# Mutating a nanobody against thiamine diphosphokinase

A phenylalanine on a strand of the target lies among leucine and isoleucine side chains, forming a hydrophobic patch bordered by acidic residues, a lysine and a histidine. The target is a thiamine diphosphokinase from the Terrabacteria group, and the binder is a 118-residue nanobody. All structures and changes in binding described here come from prediction, with nothing measured at the bench.

Target sequence: MIIKIVCNGEDSFSKLYSHDDNEFIIGVDGGCKVLIDNNVDIDLAMGDFDSFPLEEARKYTKHILVLRKDKDKSDLDMVLDQVHTLYDVTKIIIYNATGGRLDHYHGIINALCKEEKYPIEVVNATNYITTFYGEKEFVNDGYKYFSFFALEDNTIITIVDFKYQIQSHTLNRFDNLCLSNELENKGVVRTNKKIIMYKSK

Starting nanobody: QVQLVESGGGLVQAGGSLRLSCAASGSIRSIIEYGWYRQAPGKERELVAAILSGFGSTYYADSVKGRFTISRDNAKNTVYLQMNSLKPEDTAVYYCAAGRRSYRPDYWGQGTQVTVSS

Here is the predicted structure of the unmutated complex.
């Protein structure tokens, strides 16, 4: 099952969304309005409903979880905690979560990087962010820049058929060596440990 | 291919209680919502209660709030409807339903009769 979480940040949902038969759609606060405006059915509405009325959400879905304010967690953290109760999640896609406060962005990256059960994809109009390990093939899919960062020291990375190539290089945490690579046609990245990957326009 | 088998229907006096069971089998890993619907003679089938399999979110129709409780036993793949303070207007055939989405059922049971006598 693919979990699709729609937040109320900078809107790019209509440009990025495509239907999947095995999708489950979560609207978070004003993210519910984004879904309604795009005629996408809401499987579950979550949030504190300060900026988007609870009574309006009830018109479009029968499943609502009201999240209590938590000093130690963001709204997105609480939503991701709820998703951990599911048995058959293959990945999470998060829409409209970026474009605001940068400290919230840092929290999103922490959540993406710490997840061990399934990949998390964070998307906006100009970026695609995820983690992987092992071998991944890349194609020219309209992104200009490809960036890779180690999540732990002694990560071995190989980059083939990109503009900048590397053979079995030791990449450490906070190394920027693999920032802003480019791809003309097809390429491959191999790692021995999980890394974070950005595609940017 | 999901199969749903209801049980626990019967005759009960007004103010009494009854527990319905729905055993789910087959390709149930794709099911995200279970529901109980009811249909009285000459009326349309109506949603009574629903539960999301993974989030613990429940829904109740206004006519049954505070009297009925939906629950799920994941180990047994069984959904329950606890019906308390039963009224004659609760008399209906009760159907278990299951869906891959929360807003439409894909699979239905055959139904179980509940009759509440005054």
């Amino acid at each position: 099952m693919i979990i699709k979480i729609v937040c109320n940040g900078e809107d790019s949902f209509s440009k990025l969304y495509s239907h999947d038969d095995n999708e489950f759609i979560i609207g978070v606060d004003g993210g519910c309005k984004v879904l309604i405006d795009n005629n996408v059915d809401i499987d579950l509405a979550m949030g504190d409903f300060d900026s988007f009325p609870l009574e309006e959400a009830r018109k479009y879905t029968k499943h609502i979880l009201v999240l209590r304010k938590d000093k130690d967690k963001s709204d997105l953290d609480m939503v991701l905690d709820q998703v951990h109760t599911l048995y058959d999640v293959t990945k999470i896609i998060i829409y409209n979560a970026t474009g605001g406060r940068l400290d919230h962005y840092h929290g999103i990256i922490n959540a993406l990087c710490k997840e061990e059960k399934y990949p998390i994809e964070v998307v906006n109009a100009t970026n695609y962010i995820t983690t992987f390990y092992g071998e991944k093939e890349f194609v020219n899919d309209g992104y200009k820049y490809f960036s890779f960062f180690a999540l732990e020291d002694n990560t071995i990375i190989t980059i083939v058929d990109f503009k900048y190539q590397i053979q079995s290089h030791t990449l450490n945490r906070f190394d920027n060596l693999c920032l802003s690579n480019e791809l003309e046609n097809k390429g491959v990245v191999r790692t021995n440990k999980k890394i974070i990957m950005y595609k940017s326009k | 291919q999901v199969q749903l088998v209801e049980s626990g229907g019967g005759l009960v006096q007004a103010g009494g209680s009854l527990r319905l069971s729905c055993a789910a089998s087959g390709s149930i890993r794709s099911i995200i919502e279970y529901g109980w619907y009811r249909q009285a003679p000459g009326k349309e089938r109506e949603l009574v209660a629903a539960i999301l399999s993974g989030f613990g979110s429940t829904y109740y129709a206004d006519s049954v709030k505070g009297r009925f409780t939906i629950s799920r036993d994941n180990a047994k793949n069984t959904v329950y409807l606890q019906m308390n303070s039963l009224k004659p207007e609760d008399t209906a055939v009760y159907y278990c339903a299951a869906g891959r989405r929360s807003y439409r059922p894909d699979y239905w049971g055959q139904g179980t009769q509940v009759t509440v006598s005054s």

Numbering runs sequentially along each chain, without an antibody scheme. At the outset, binder I32 in CDR1 and L52 and F55 in CDR2 cover the patch around target F24 and L44. Binder E33 forms a salt bridge with target K62, while CDR3 meets target E23, D41 and D43.

## 1. L52F and Y103H

Together, L52F in CDR2 and Y103H in CDR3 bring a large predicted loss against the starting design. Binder L52 originally rests on target L44 and H63, and binder Y103 hydrogen-bonds to target D41. The mutant has no reliable pose, so its contacts cannot be read. The phenyl ring may crowd the leucine's site, but either mutation could be responsible.

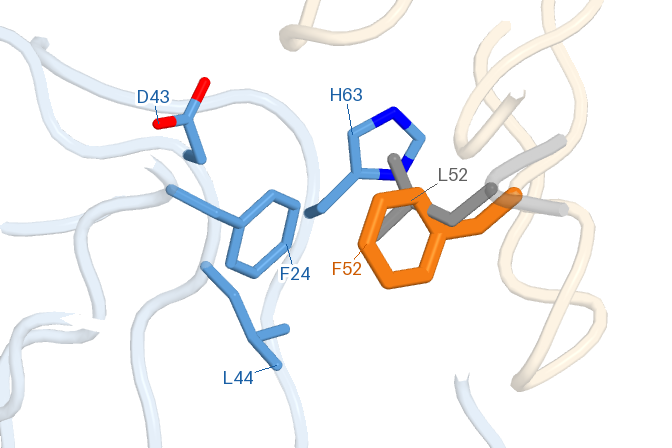
L52F near target F24, D43, L44 and H63, with the old side chain gray, the new one orange and target residues blue. Dashes in these pictures mark polar contacts in a single prediction; only those that persist from model to model count as bonds in the text.

## 2. L52N

On its own, L52N is predicted to impair binding severely, again leaving no trustworthy pose. Asparagine is close to leucine in size but polar, and its amide is probably a poor partner for target L44. The starting design stays in place.

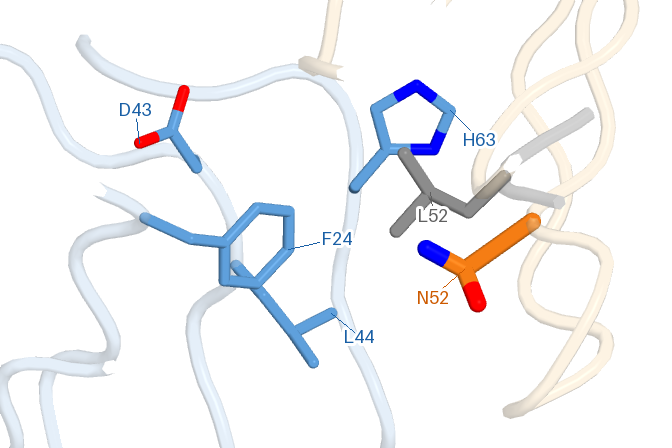
L52N beside target F24, D43, L44 and H63.

## 3. Y103T

With Y103T, computed binding goes up sharply. Threonine gives up the tyrosine's hydrogen bond to target D41 but lies against both D41 and D43. Binder A50 now reaches target K62, binder L52 reaches target F24, and binder R101 bonds to the backbone of target E23, although contacts with target M1 and M46 lapse. A smaller side chain may let the nanobody settle more closely. This becomes the best design so far.

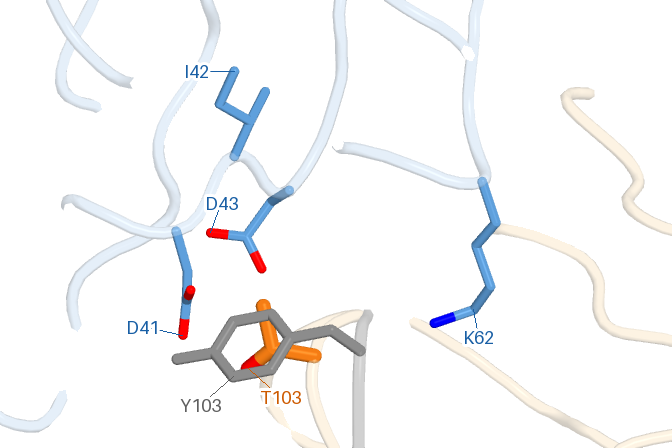
Y103T with target D41, I42, D43 and K62.

## 4. R29K and S102A

Combining R29K in CDR1 with S102A in CDR3 leaves predicted binding about level. Binder R29 has a salt bridge to target D88 and touches Y87, whereas lysine only grazes D88. Alanine loses the serine's side-chain hydrogen bonding to target D43 but keeps the backbone bonds to target D43 and K62. The hydroxyl therefore seems dispensable, at least in this pairing. Neither mutation is kept.

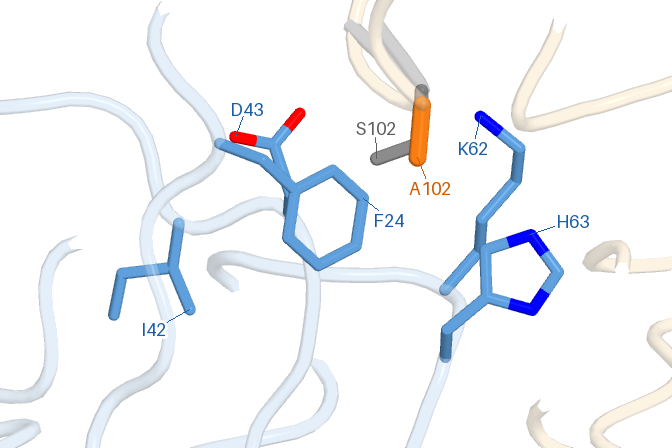
S102A among target F24, I42, D43, K62 and H63.

## 5. S57G

The CDR2 mutation S57G comes out far behind in the prediction. Serine hydrogen-bonds to target H63 and sits against H63 and L65; glycine scarcely meets H63. Binder L52 also slips off target L44. Removing the side chain probably costs a polar anchor and may loosen the loop.

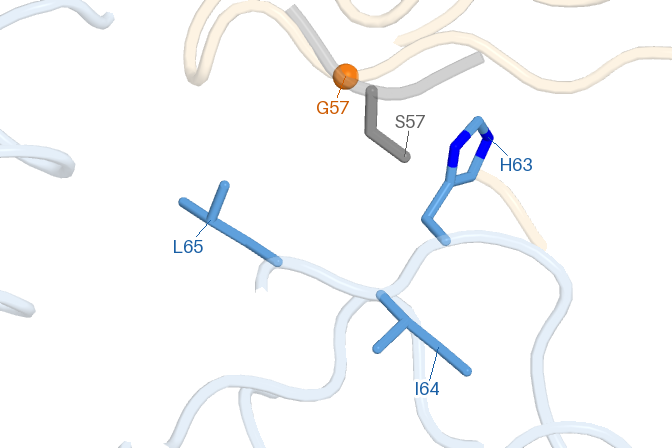
S57G next to target H63, I64 and L65.

## 6. L52V and G54V

Introducing L52V and G54V into CDR2 yields a much poorer predicted binder. Beforehand, binder L52 touches target F24, L44 and H63, and the backbone of binder G54 bonds to target T85. Afterwards, no dependable pose emerges. Valine may be too short at 52 or too constraining at 54, and this trial cannot separate the two.

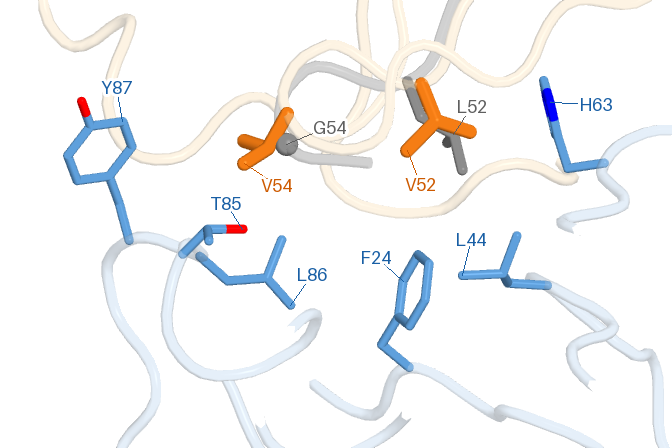
L52V and G54V with target F24, L44, H63, T85, L86 and Y87.

## 7. R29V

R29V makes little difference to computed binding. Valine still touches target D88, but the salt bridge and the contact with target Y87 disappear. As in trial 4, this ion pair appears to contribute little, perhaps because water competes for it. The mutation is not carried forward.

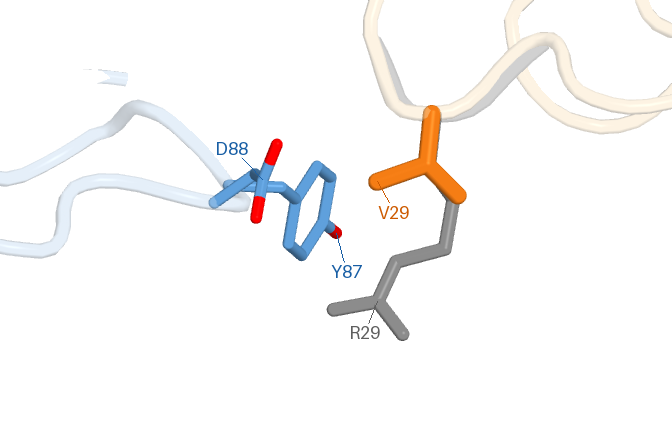
R29V beside target Y87 and D88.

## 8. I51W and F55R

The CDR2 pair I51W and F55R produces a heavy predicted loss. Binder F55 nestles among target F24, I26, L44, L65, Q82 and L86, while arginine merely brushes target T85 in a shifted pose. Binder I51 hardly reaches target H63, and tryptophan finds no lasting partner. Putting a charge in place of the ring is the likelier cause, although the bulky tryptophan could also disturb the loop.

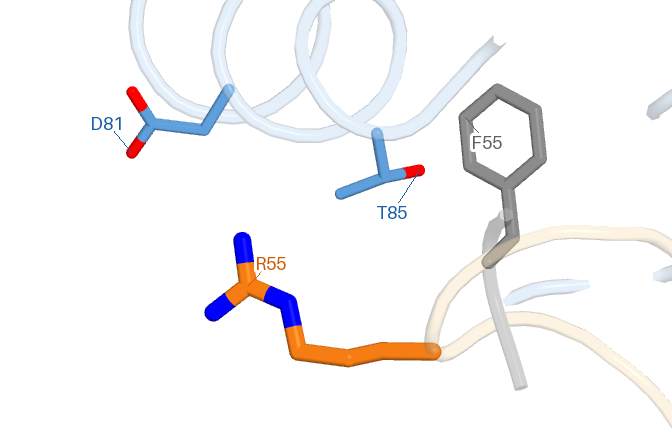
F55R with target D81 and T85, the old binder laid onto the new pose.

## 9. I32V

Predicted binding holds roughly steady with I32V. Isoleucine contacts target F24 and L86; valine keeps F24 and exchanges L86 for target M1. The bond from binder G54 to target T85 also drops out. This part of the patch seems to tolerate a smaller hydrophobic residue, but the best design so far is unchanged.

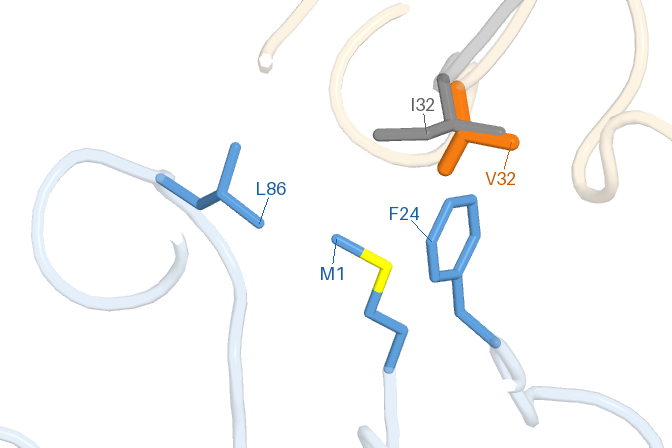
I32V against target M1, F24 and L86.

## 10. R101N and S102Y

Computed binding goes down steeply when CDR3 takes R101N and S102Y. Binder R101 forms salt bridges with target E23 and D43, whereas asparagine only skims target N22. Tyrosine loses the serine's bonds to target D43 and K62, including those made through the backbone. Lost charge pairing and excess bulk are both plausible causes.

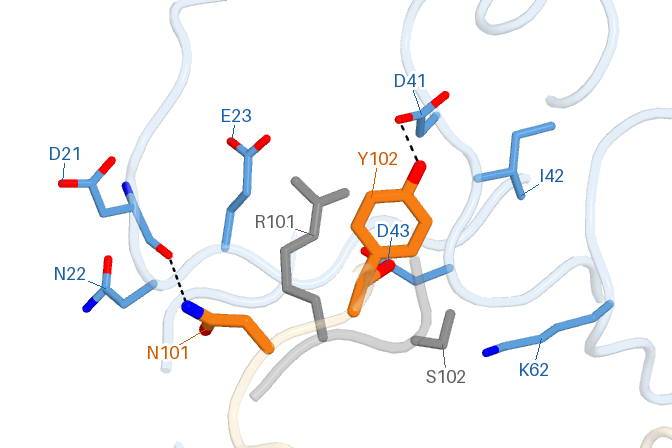
S102Y and R101N with target D21, N22, E23, D41, I42, D43 and K62.

## 11. G54H and Y59D

G54H with Y59D, both in CDR2, is predicted to impair binding greatly. Histidine lies against target L86 and Y87 but lacks the glycine's backbone bond to T85. Aspartate touches target K62, as tyrosine does, without forming a salt bridge. The contacts explain little, since trial 9 loses the T85 bond at no evident cost. The loop may need glycine's flexibility, or target K62 may prefer an aromatic neighbor.

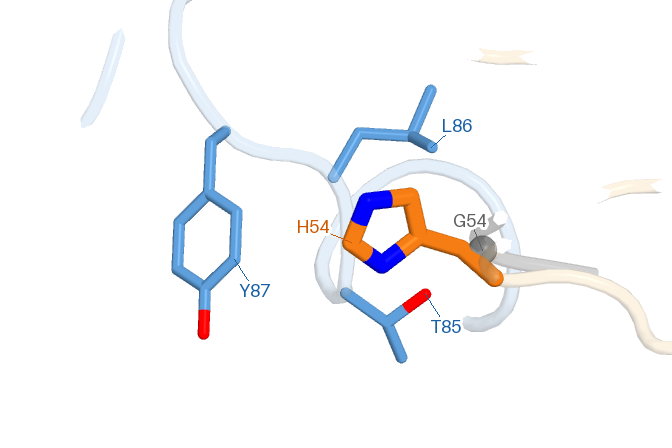
G54H near target T85, L86 and Y87.

## 12. L52I

L52I falls far behind the best design so far in the prediction. Isoleucine retains target H63 but loses F24 and L44, and neighboring binder F55 and S57 lose packing against target I26 and H63, respectively. Because the two side chains are isomers, shape is the probable cause: branching nearer the backbone seems to fit this site badly.

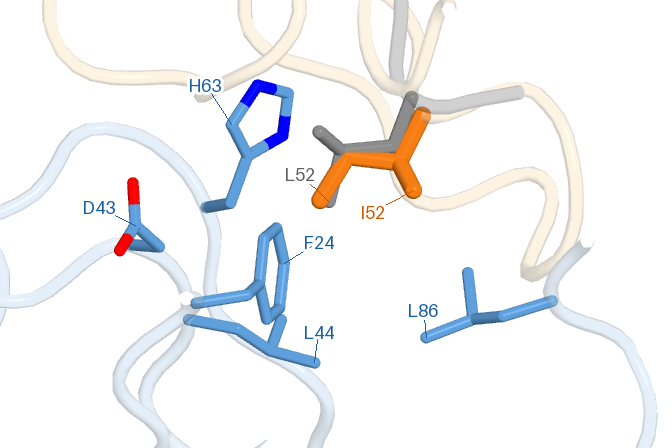
L52I with target F24, D43, L44, H63 and L86.

## 13. Y59F and S102E

Y59F and S102E together give a large predicted loss. Phenylalanine preserves the contact with target K62. Glutamate gains a salt bridge to K62 and a hydrogen bond to target T61, but abandons target D43, while binder R101 loses packing and a backbone bond at target E23. An added negative charge near these acids may displace CDR3, though the missing hydroxyl at 59 cannot be ruled out.

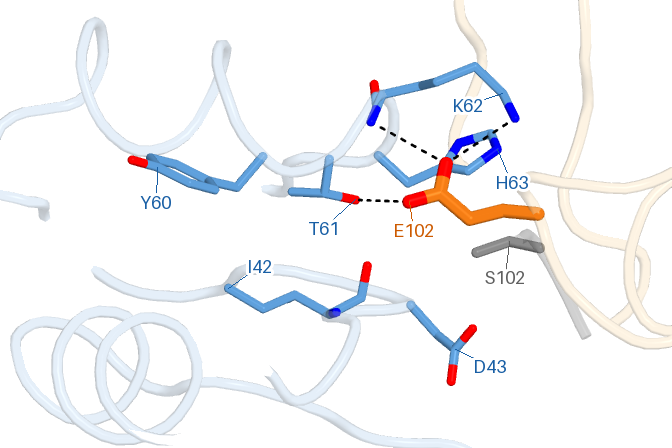
S102E among target I42, D43, Y60, T61, K62 and H63.

## 14. S53T and P105V

S53T in CDR2 and P105V in CDR3 deliver a predicted gain. Neither position makes a persistent contact with the target before or after, and binder L52 even loses target L44, so the contacts do not account for the result. An effect on loop shape is possible, with neither mutation individually credited. Both enter the best design so far.

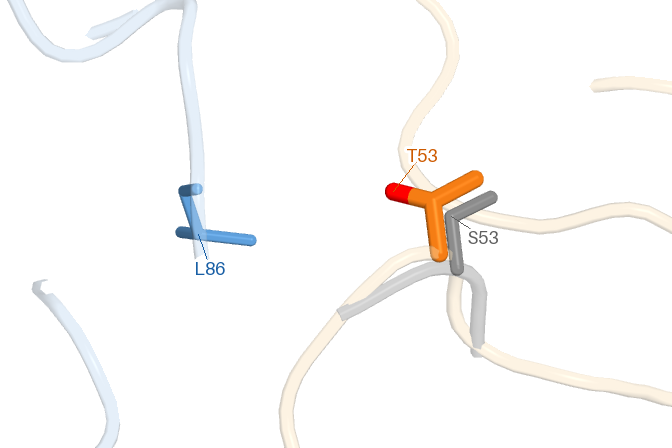
S53T and target L86.

## 15. I32M

I32M is predicted to improve binding and is retained. Methionine keeps the isoleucine's contacts with target F24 and L86 and adds M1, while binder L52 regains target L44. Its longer, flexible side chain appears to span a surface that isoleucine and valine each cover only partly in this series after trial 3.

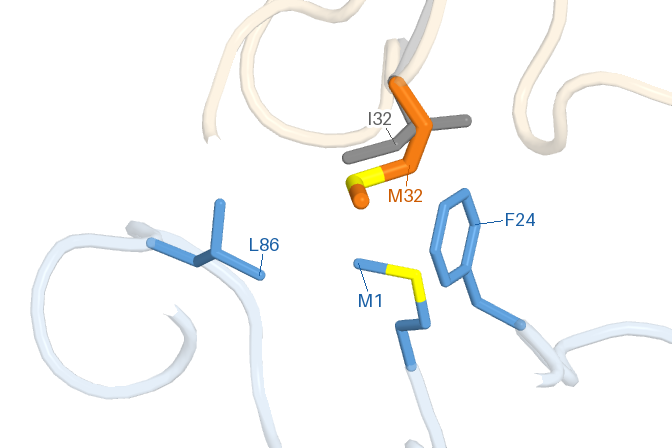
I32M against target M1, F24 and L86.

## What the target wants

The best design overall carries I32M, S53T, Y103T and P105V. It has a confidently modelled interface and is a far better predicted binder than the starting nanobody.

Final nanobody: QVQLVESGGGLVQAGGSLRLSCAASGSIRSIMEYGWYRQAPGKERELVAAILTGFGSTYYADSVKGRFTISRDNAKNTVYLQMNSLKPEDTAVYYCAAGRRSTRVDYWGQGTQVTVSS

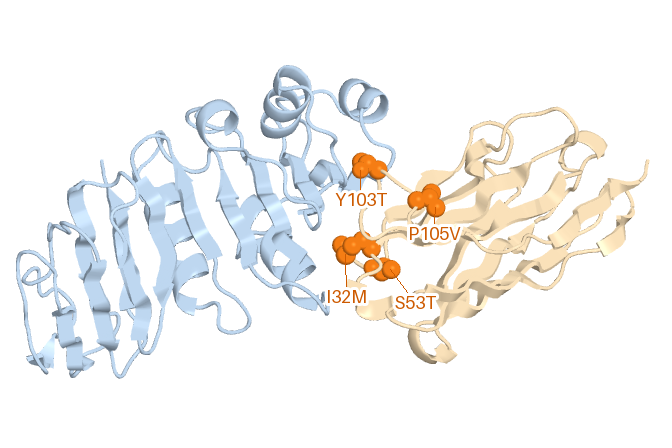
The final complex, with the target pale blue, the binder pale orange and side chains that differ from the start as orange spheres.

The predictions favor closely fitted hydrophobic side chains over target F24 and L44: methionine at binder position 32, leucine at 52 and phenylalanine at 55, although 55 is tested only in a pair. Beside this patch, target H63 suits the small hydrogen-bonding binder S57. Target K62 is met by binder E33, which is never varied, and by the ring of binder Y59.

Along the acidic edge, the predictions favor keeping arginine at binder 101 for target E23 and D43, a small residue at 102 whose backbone can bond to target D43 and K62, and threonine over tyrosine at 103. Binder T53 and V105 are favored as a pair, while position 29 is tolerant.

The clearest things to avoid are a polar or β-branched replacement for binder L52 and glycine at 57. Paired mutations also argue, less firmly, against replacing binder G54, placing a charge at 55, removing the charge at 101, or putting a bulky or acidic side chain at 102.